Client: How does a binder grip a site where an exposed strand needs hydrogen-bond partners and greasy side chains lie among charged ones? My target is an SgcJ/EcaC family oxidoreductase from Pseudomonadota.

Target sequence: MSQDPVQVVMQMIKAWDDRDGDKIADLFTEDGVLHSMMIDPIKGRENIRPRMKFLVDNASYMKIEPRNIAVKGNTVFLERTDNFTFKGHSGKVPVVGVLEIRDGKVAEWREYYDRKELLEAMGVGEDF

Starting minibinder, 92 residues: SSSKEAVKRLQKIFKEMGKVLEVLEEEILTDEEVDLKIAEALFENKKGALPKDENGNSILIVATPIIIDGEELYRVYTFLAKPAEEVLEEQQ

The two are predicted to dock like this:
């Protein structure tokens, strides 16, 4: 399995596009961290898994569209648009992610986006 | 085992996504120069969007650390990612 950071990120994008919550989780290191920067981080692959499954199992459509990508060593900067239909609510939300790659997996994923915009697009009245 | 092999791997990855990577630039940069290049590419203040060419194609910047005379520098490729169907039509 290649340790190329871009390849790891593209595998993650495909896992999201496939709405495969277990694969998404398995692409994190065991001690991996998923951190939307405006809320507390989720620490640990097995804590990330139920959140990912909740999101993708309730989505009838998912497509991550990369705009620009920069790689510095094992750090990947991914500017993209997330397109989805979640519980019947369709949305298109711009996001910048910074992914730290270790041993062919995501050790940390920092997410920068407008949380209110995301929640409104998802039809969610309360943060989760 | 060379930069050319790394480029070929990236081109294969992107081809599977329907994209062709065109090399725009290859440079050797310092750590600080890489940071500035990434910041400029991702965060142009005017217009608020990441840079793209007029056809909406994307930029990929890949900085790989290298050691020259004991100093850590970066070999940096800048690619333009184009839809594979568009490139094939242009080349034919």

Consultant: The binder lays its second strand along target Ile69 to Gly73, backbone to backbone. Its first helix covers target Val6, Gln7 and Met10, while its second meets target Ala70, Lys72 and Phe77. All the structures and binding effects discussed here are computed, not measured.

Client: What does Ala63Gly do in the binder's second strand?

Consultant: Predicted binding is about the same, so the swap is not kept. Like alanine, glycine hydrogen-bonds through its backbone to target Val71 and Gly73. The methyl group appears dispensable.

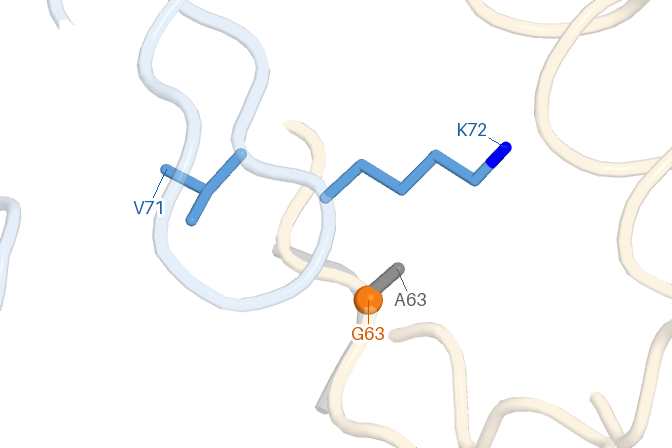
Ala63Gly beside target Val71 and Lys72, with the old side chain gray, the new one orange and target residues blue. These views use one predicted model apiece and draw its polar contacts as dashes; only those that persist from model to model count as bonds in the text.

Client: And Asp35Arg, in the second helix?

Consultant: Affinity is expected to hold steady, and aspartate stays. Its salt bridge to target Lys72 gives way to a glancing contact from arginine. Binder Asp31 also pairs with that lysine in the starting design, which may cushion the loss.

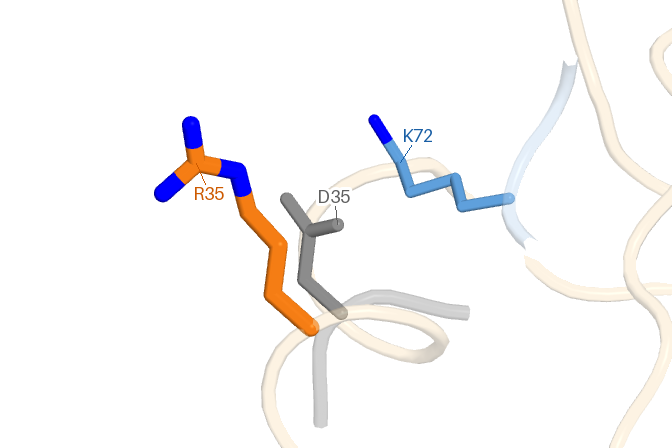
Asp35Arg with target Lys72.

Client: What about Ala63Arg?

Consultant: That design is predicted to bind far worse. Alanine pairs with the backbone of target Val71 and Gly73, but with arginine the binder cannot be placed reliably. Since glycine is tolerated, the likely trouble is bulk, or positive charge near target Lys72.

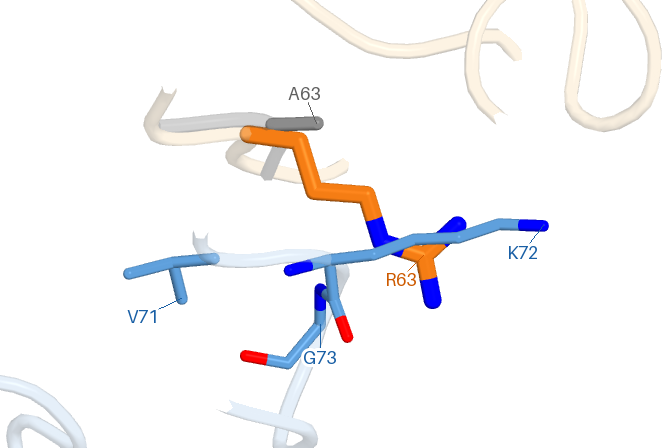
Ala63Arg laid onto the earlier pose, with target Val71, Lys72 and Gly73.

Client: How does Ala39Leu fare in the second helix?

Consultant: It leaves predicted binding essentially unchanged and is not adopted. Neither residue makes lasting contact with the target, so the extra hydrocarbon apparently has nothing there to cover.

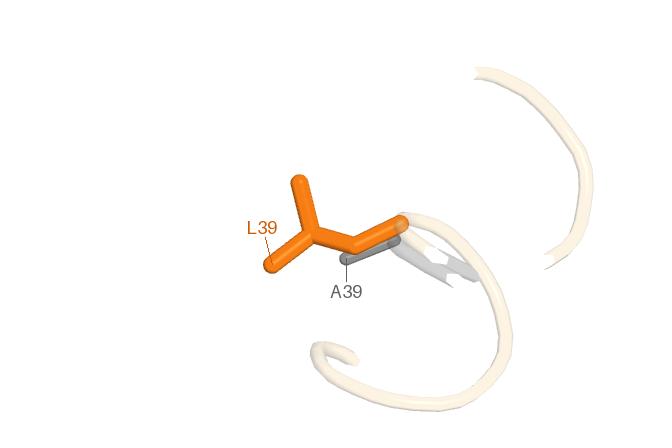
Ala39Leu, with no target residue near enough to draw.

Client: And Val34Lys, in the same helix?

Consultant: Predicted binding is much weaker. Valine rests against target Lys72, whereas the lysine design has no dependable bound arrangement. A nonpolar neighbor suits the hydrocarbon stem of a lysine, and another positive charge plausibly repels its tip.

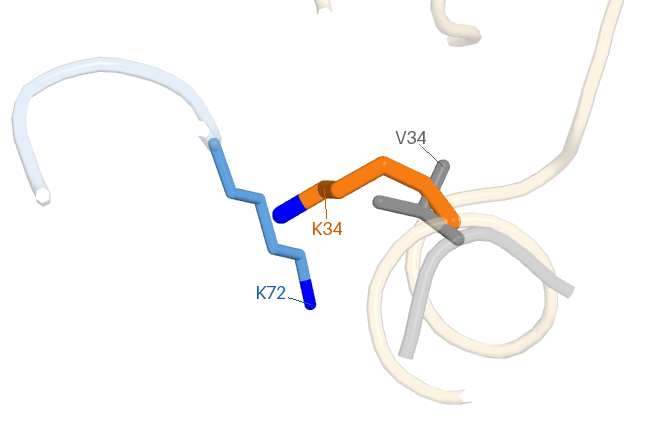
Val34Lys laid onto the earlier pose, with target Lys72.

Client: What happens with Asp31Glu, Leu60Tyr and Ile61Leu together?

Consultant: They are expected to reduce affinity, so the start remains the best design so far. There, binder Asp31 forms a salt bridge with target Lys72. On the binder's second strand, Leu60 touches target Ile69, and Ile61 covers target Ala70 while pairing with target Ile69 and Val71. The new design's placement is uncertain, and no single swap can be blamed.

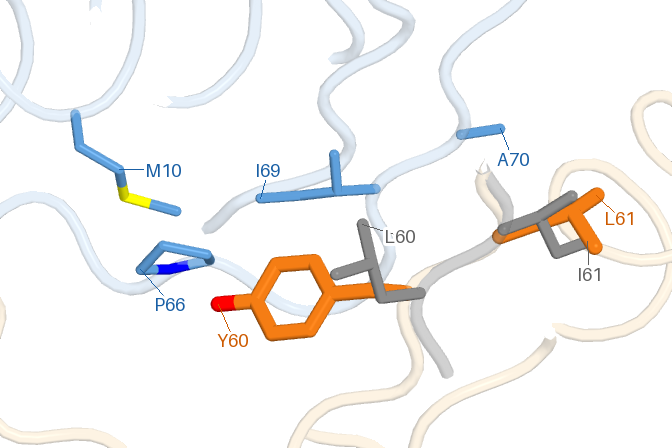
Ile61Leu and Leu60Tyr with target Met10, Pro66, Ile69 and Ala70.

Client: What about Ile59Thr, on that strand?

Consultant: It is predicted to bind better and becomes the best design so far. Threonine keeps the backbone pairing with target Ile69, though a hydrogen bond to target Asn68 drops out, as does one from binder Ser58 to target Arg67. Threonine is strand-friendly like isoleucine and more polar, but the contacts do not explain the gain.

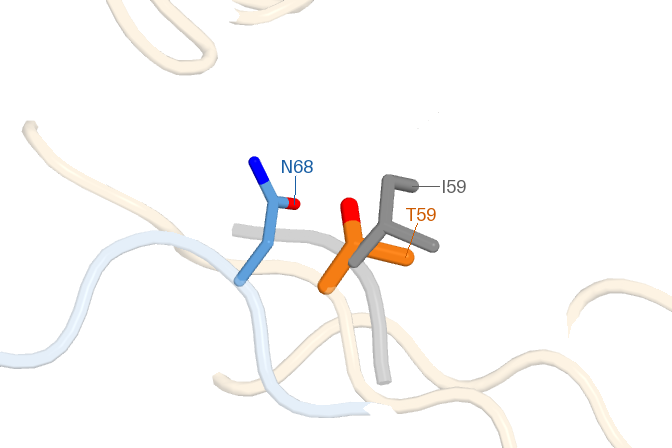
Ile59Thr with target Asn68.

Client: And Leu50Phe, in a binder loop?

Consultant: Predicted binding is weaker, so leucine stays. It only grazes target Arg67, and phenylalanine finds no consistent partner. So small a contact change leaves the cause unclear.

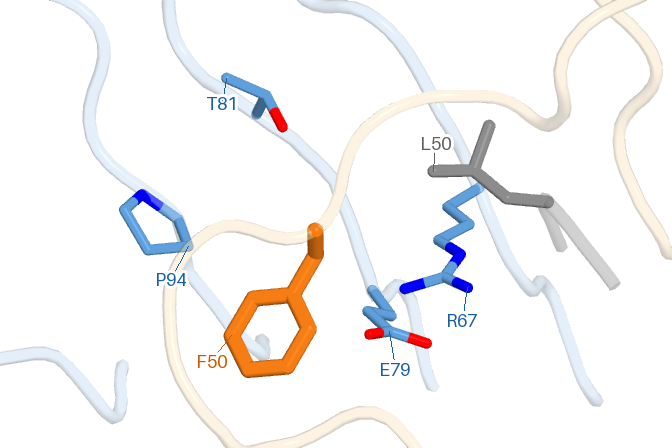
Leu50Phe with the old binder laid onto the new pose, showing target Arg67, Glu79, Thr81 and Pro94.

Client: What does Ser58Trp do in the second strand?

Consultant: This swap is expected to enhance affinity greatly, and it is carried forward with Thr59. Serine lies against target Arg67 alone, while tryptophan also reaches target Met10, Pro66 and Ile69. Its broad ring probably buries nonpolar surface between the target's helix and strand that serine is too small to cover.

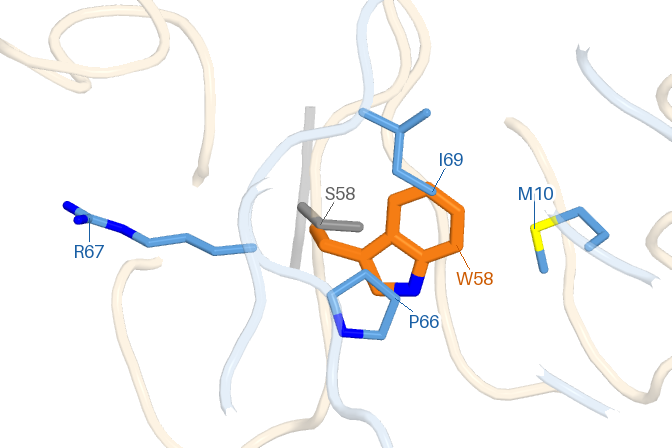
Ser58Trp with target Met10, Pro66, Arg67 and Ile69.

Client: How about Ile61Asp, Val62Phe and Tyr74Met?

Consultant: That design is predicted to bind far worse and is set aside. Beforehand, binder Ile61 pairs with the target strand and covers its Ala70, binder Val62 brushes target Val6 and Val71, and binder Tyr74 leans on target Lys72 from the third strand. Afterward, no trustworthy pose emerges. Burying aspartate, a poor strand former, could be costly, but the other swaps may matter as much.

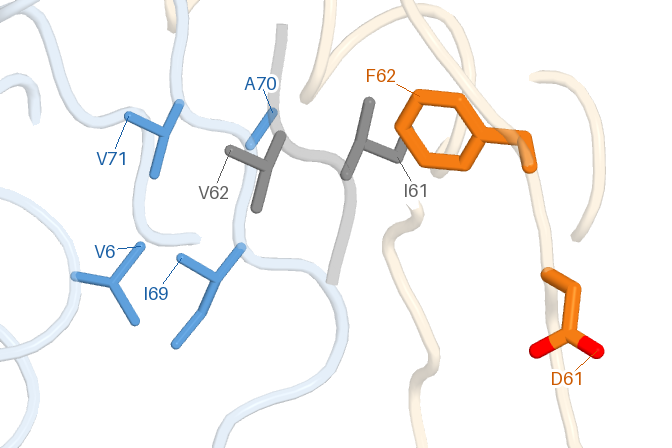
Ile61Asp and Val62Phe laid onto the earlier pose, with target Val6, Ile69, Ala70 and Val71.

Client: And Lys19Tyr in the first strand, with Tyr77Gly and Ala81Tyr in the third?

Consultant: Predicted binding is stronger, and all three join the best design so far. Binder position 19 trades contact with target Met10 for target Pro66. Where alanine had no stable contact, binder Tyr81 lies against target Pro66 and Ile69 and hydrogen-bonds to the backbone of target Pro66 and Arg67. Binder position 77 has no regular partner either way.

The binder also shifts. Its Ile13 gains target Met10, and its Met17 gains target Ile13 and Lys14, while its Leu42, Asn45 and Trp58 lose target Glu79, Arg67 and Met10, respectively. Tyrosine's ring and hydroxyl seem suited to a nonpolar patch edged by exposed backbone, but the credit belongs to the set.

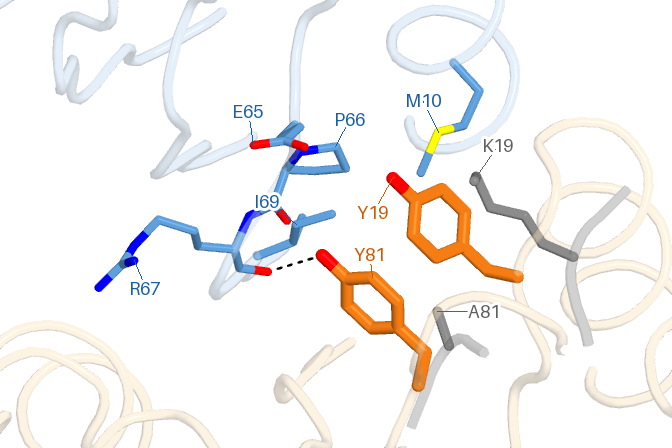
Ala81Tyr and Lys19Tyr with target Met10, Glu65, Pro66, Arg67 and Ile69.

Client: What comes of Phe14Val, in the first helix?

Consultant: It is expected to reduce affinity, so phenylalanine stays. The ring covers target Val6 and Met10, whereas valine scarcely reaches Val6. Binder Ile13 gains target Asp4 but loses Met10, binder Met17 loses target Ile13, and binder Tyr19 loses target Pro66. The large side chain may help seat its neighbors.

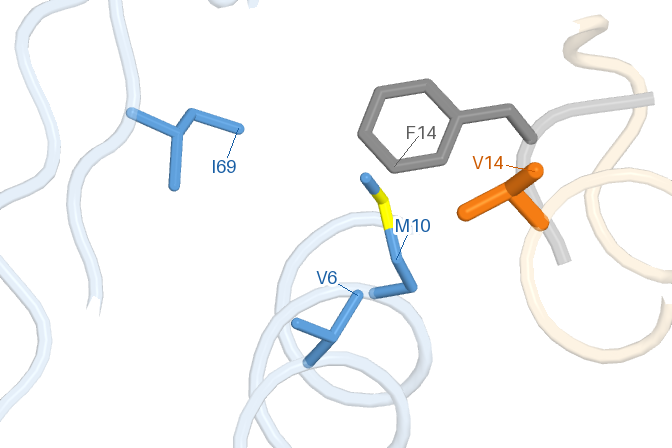
Phe14Val with target Val6, Met10 and Ile69.

Client: And Ala41Glu, Pro51Leu and Val62Thr together?

Consultant: Predicted binding is far weaker, and none is kept. In the best design so far, the backbone of binder Ala41 in the second helix bonds to target Asn68, binder Pro51 skims target Arg67 and Asn68 from a loop, and binder Val62 sits against target Val71. The new pose is too uncertain to interpret. Added charge, a looser loop or a polar group at a greasy contact could each contribute.

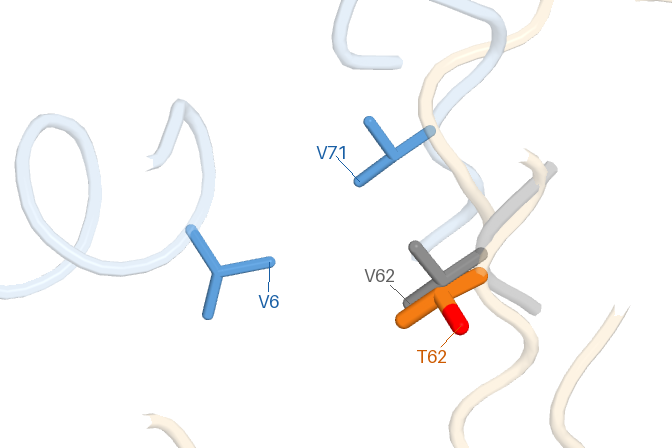
Val62Thr laid onto the earlier pose, with target Val6 and Val71.

Client: What about Leu60Met, in the second strand?

Consultant: It is predicted to bind about equally well, and leucine is retained. Methionine keeps the contact with target Ile69 and adds target Val6. Either hydrophobic chain seems adequate, and an extra contact need not bring a gain.

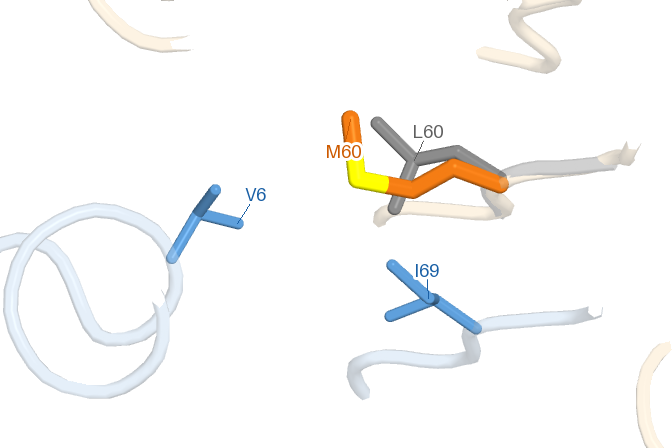
Leu60Met with target Val6 and Ile69.

Client: And Arg9Lys, in the first helix?

Consultant: Expected affinity hardly moves, so arginine stays. Its faint contact with target Asp4 disappears with lysine, suggesting that the contact contributes little.

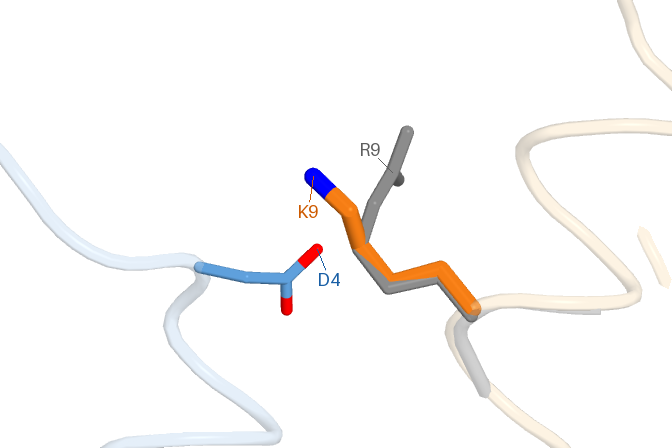
Arg9Lys with target Asp4.

Client: What do Phe14Tyr, Val34Leu and Ala63Leu do together?

Consultant: They are expected to reduce affinity sharply and are not kept. Binder position 14 holds target Met10 but loses Val6, position 34 still meets target Lys72, and position 63 loses its backbone bonds to target Val71 and Gly73. The pose moves, with binder Trp58 trading target Arg67 for Asn68 and binder Thr59 settling against target Ile69. Binder Met17 and Tyr19 lose target Ile13 and Pro66, respectively. Crowding at binder position 63 would fit the glycine and arginine results, although this design does not isolate it.

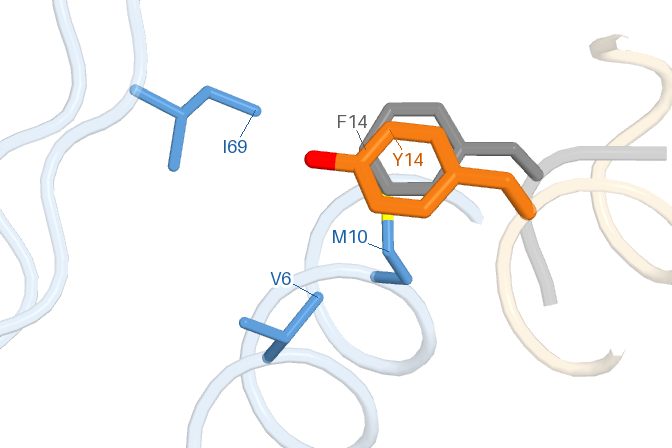
Phe14Tyr with target Val6, Met10 and Ile69.

Client: Which design is best overall?

Consultant: The one carrying Lys19Tyr, Ser58Trp, Ile59Thr, Tyr77Gly and Ala81Tyr. It is predicted to bind far better than the start, with a confidently modelled interface.

Its sequence is: SSSKEAVKRLQKIFKEMGYVLEVLEEEILTDEEVDLKIAEALFENKKGALPKDENGNWTLIVATPIIIDGEELYRVGTFLYKPAEEVLEEQQ

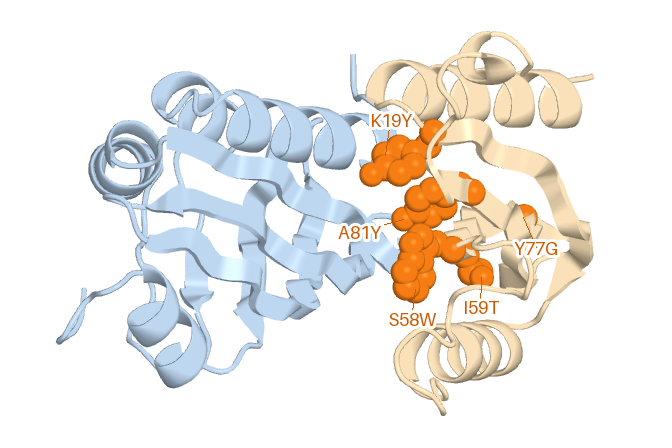
The whole final complex, with the target pale blue, the binder pale orange and side chains that differ from the start as orange spheres.

Client: So what does this target want from a binder?

Consultant: The predictions favor a paired strand with nonpolar packing on both sides. Binder positions 59, 61 and 63 bond to the backbone of target Ile69, Val71 and Gly73. Threonine is preferred to isoleucine at 59, and in the final model its backbone also bonds to target Asn68. Binder positions 60 to 62 remain aliphatic, and 63 appears to need something small.

Aromatic side chains are favored around target Val6, Met10, Pro66 and Ile69. Binder Phe14 covers the target helix, helped by binder Leu10, Ile13 and Met17. Binder Trp58 brings a large predicted gain as a single swap, though its final packing is against target Arg67. Binder Tyr19 and Tyr81 meet target Pro66, with support only as a set that includes Gly77.

Around target Lys72, the favored binder keeps Val34 and Tyr74 for packing, plus the acidic Asp31 and Asp35, of which Asp35 appears replaceable. The predictions argue against lysine at binder position 34, bulk at 63, shrinking 14 to valine and phenylalanine at 50. Polar swaps at 61 and 62 also deserve caution, though that evidence comes only from combined changes.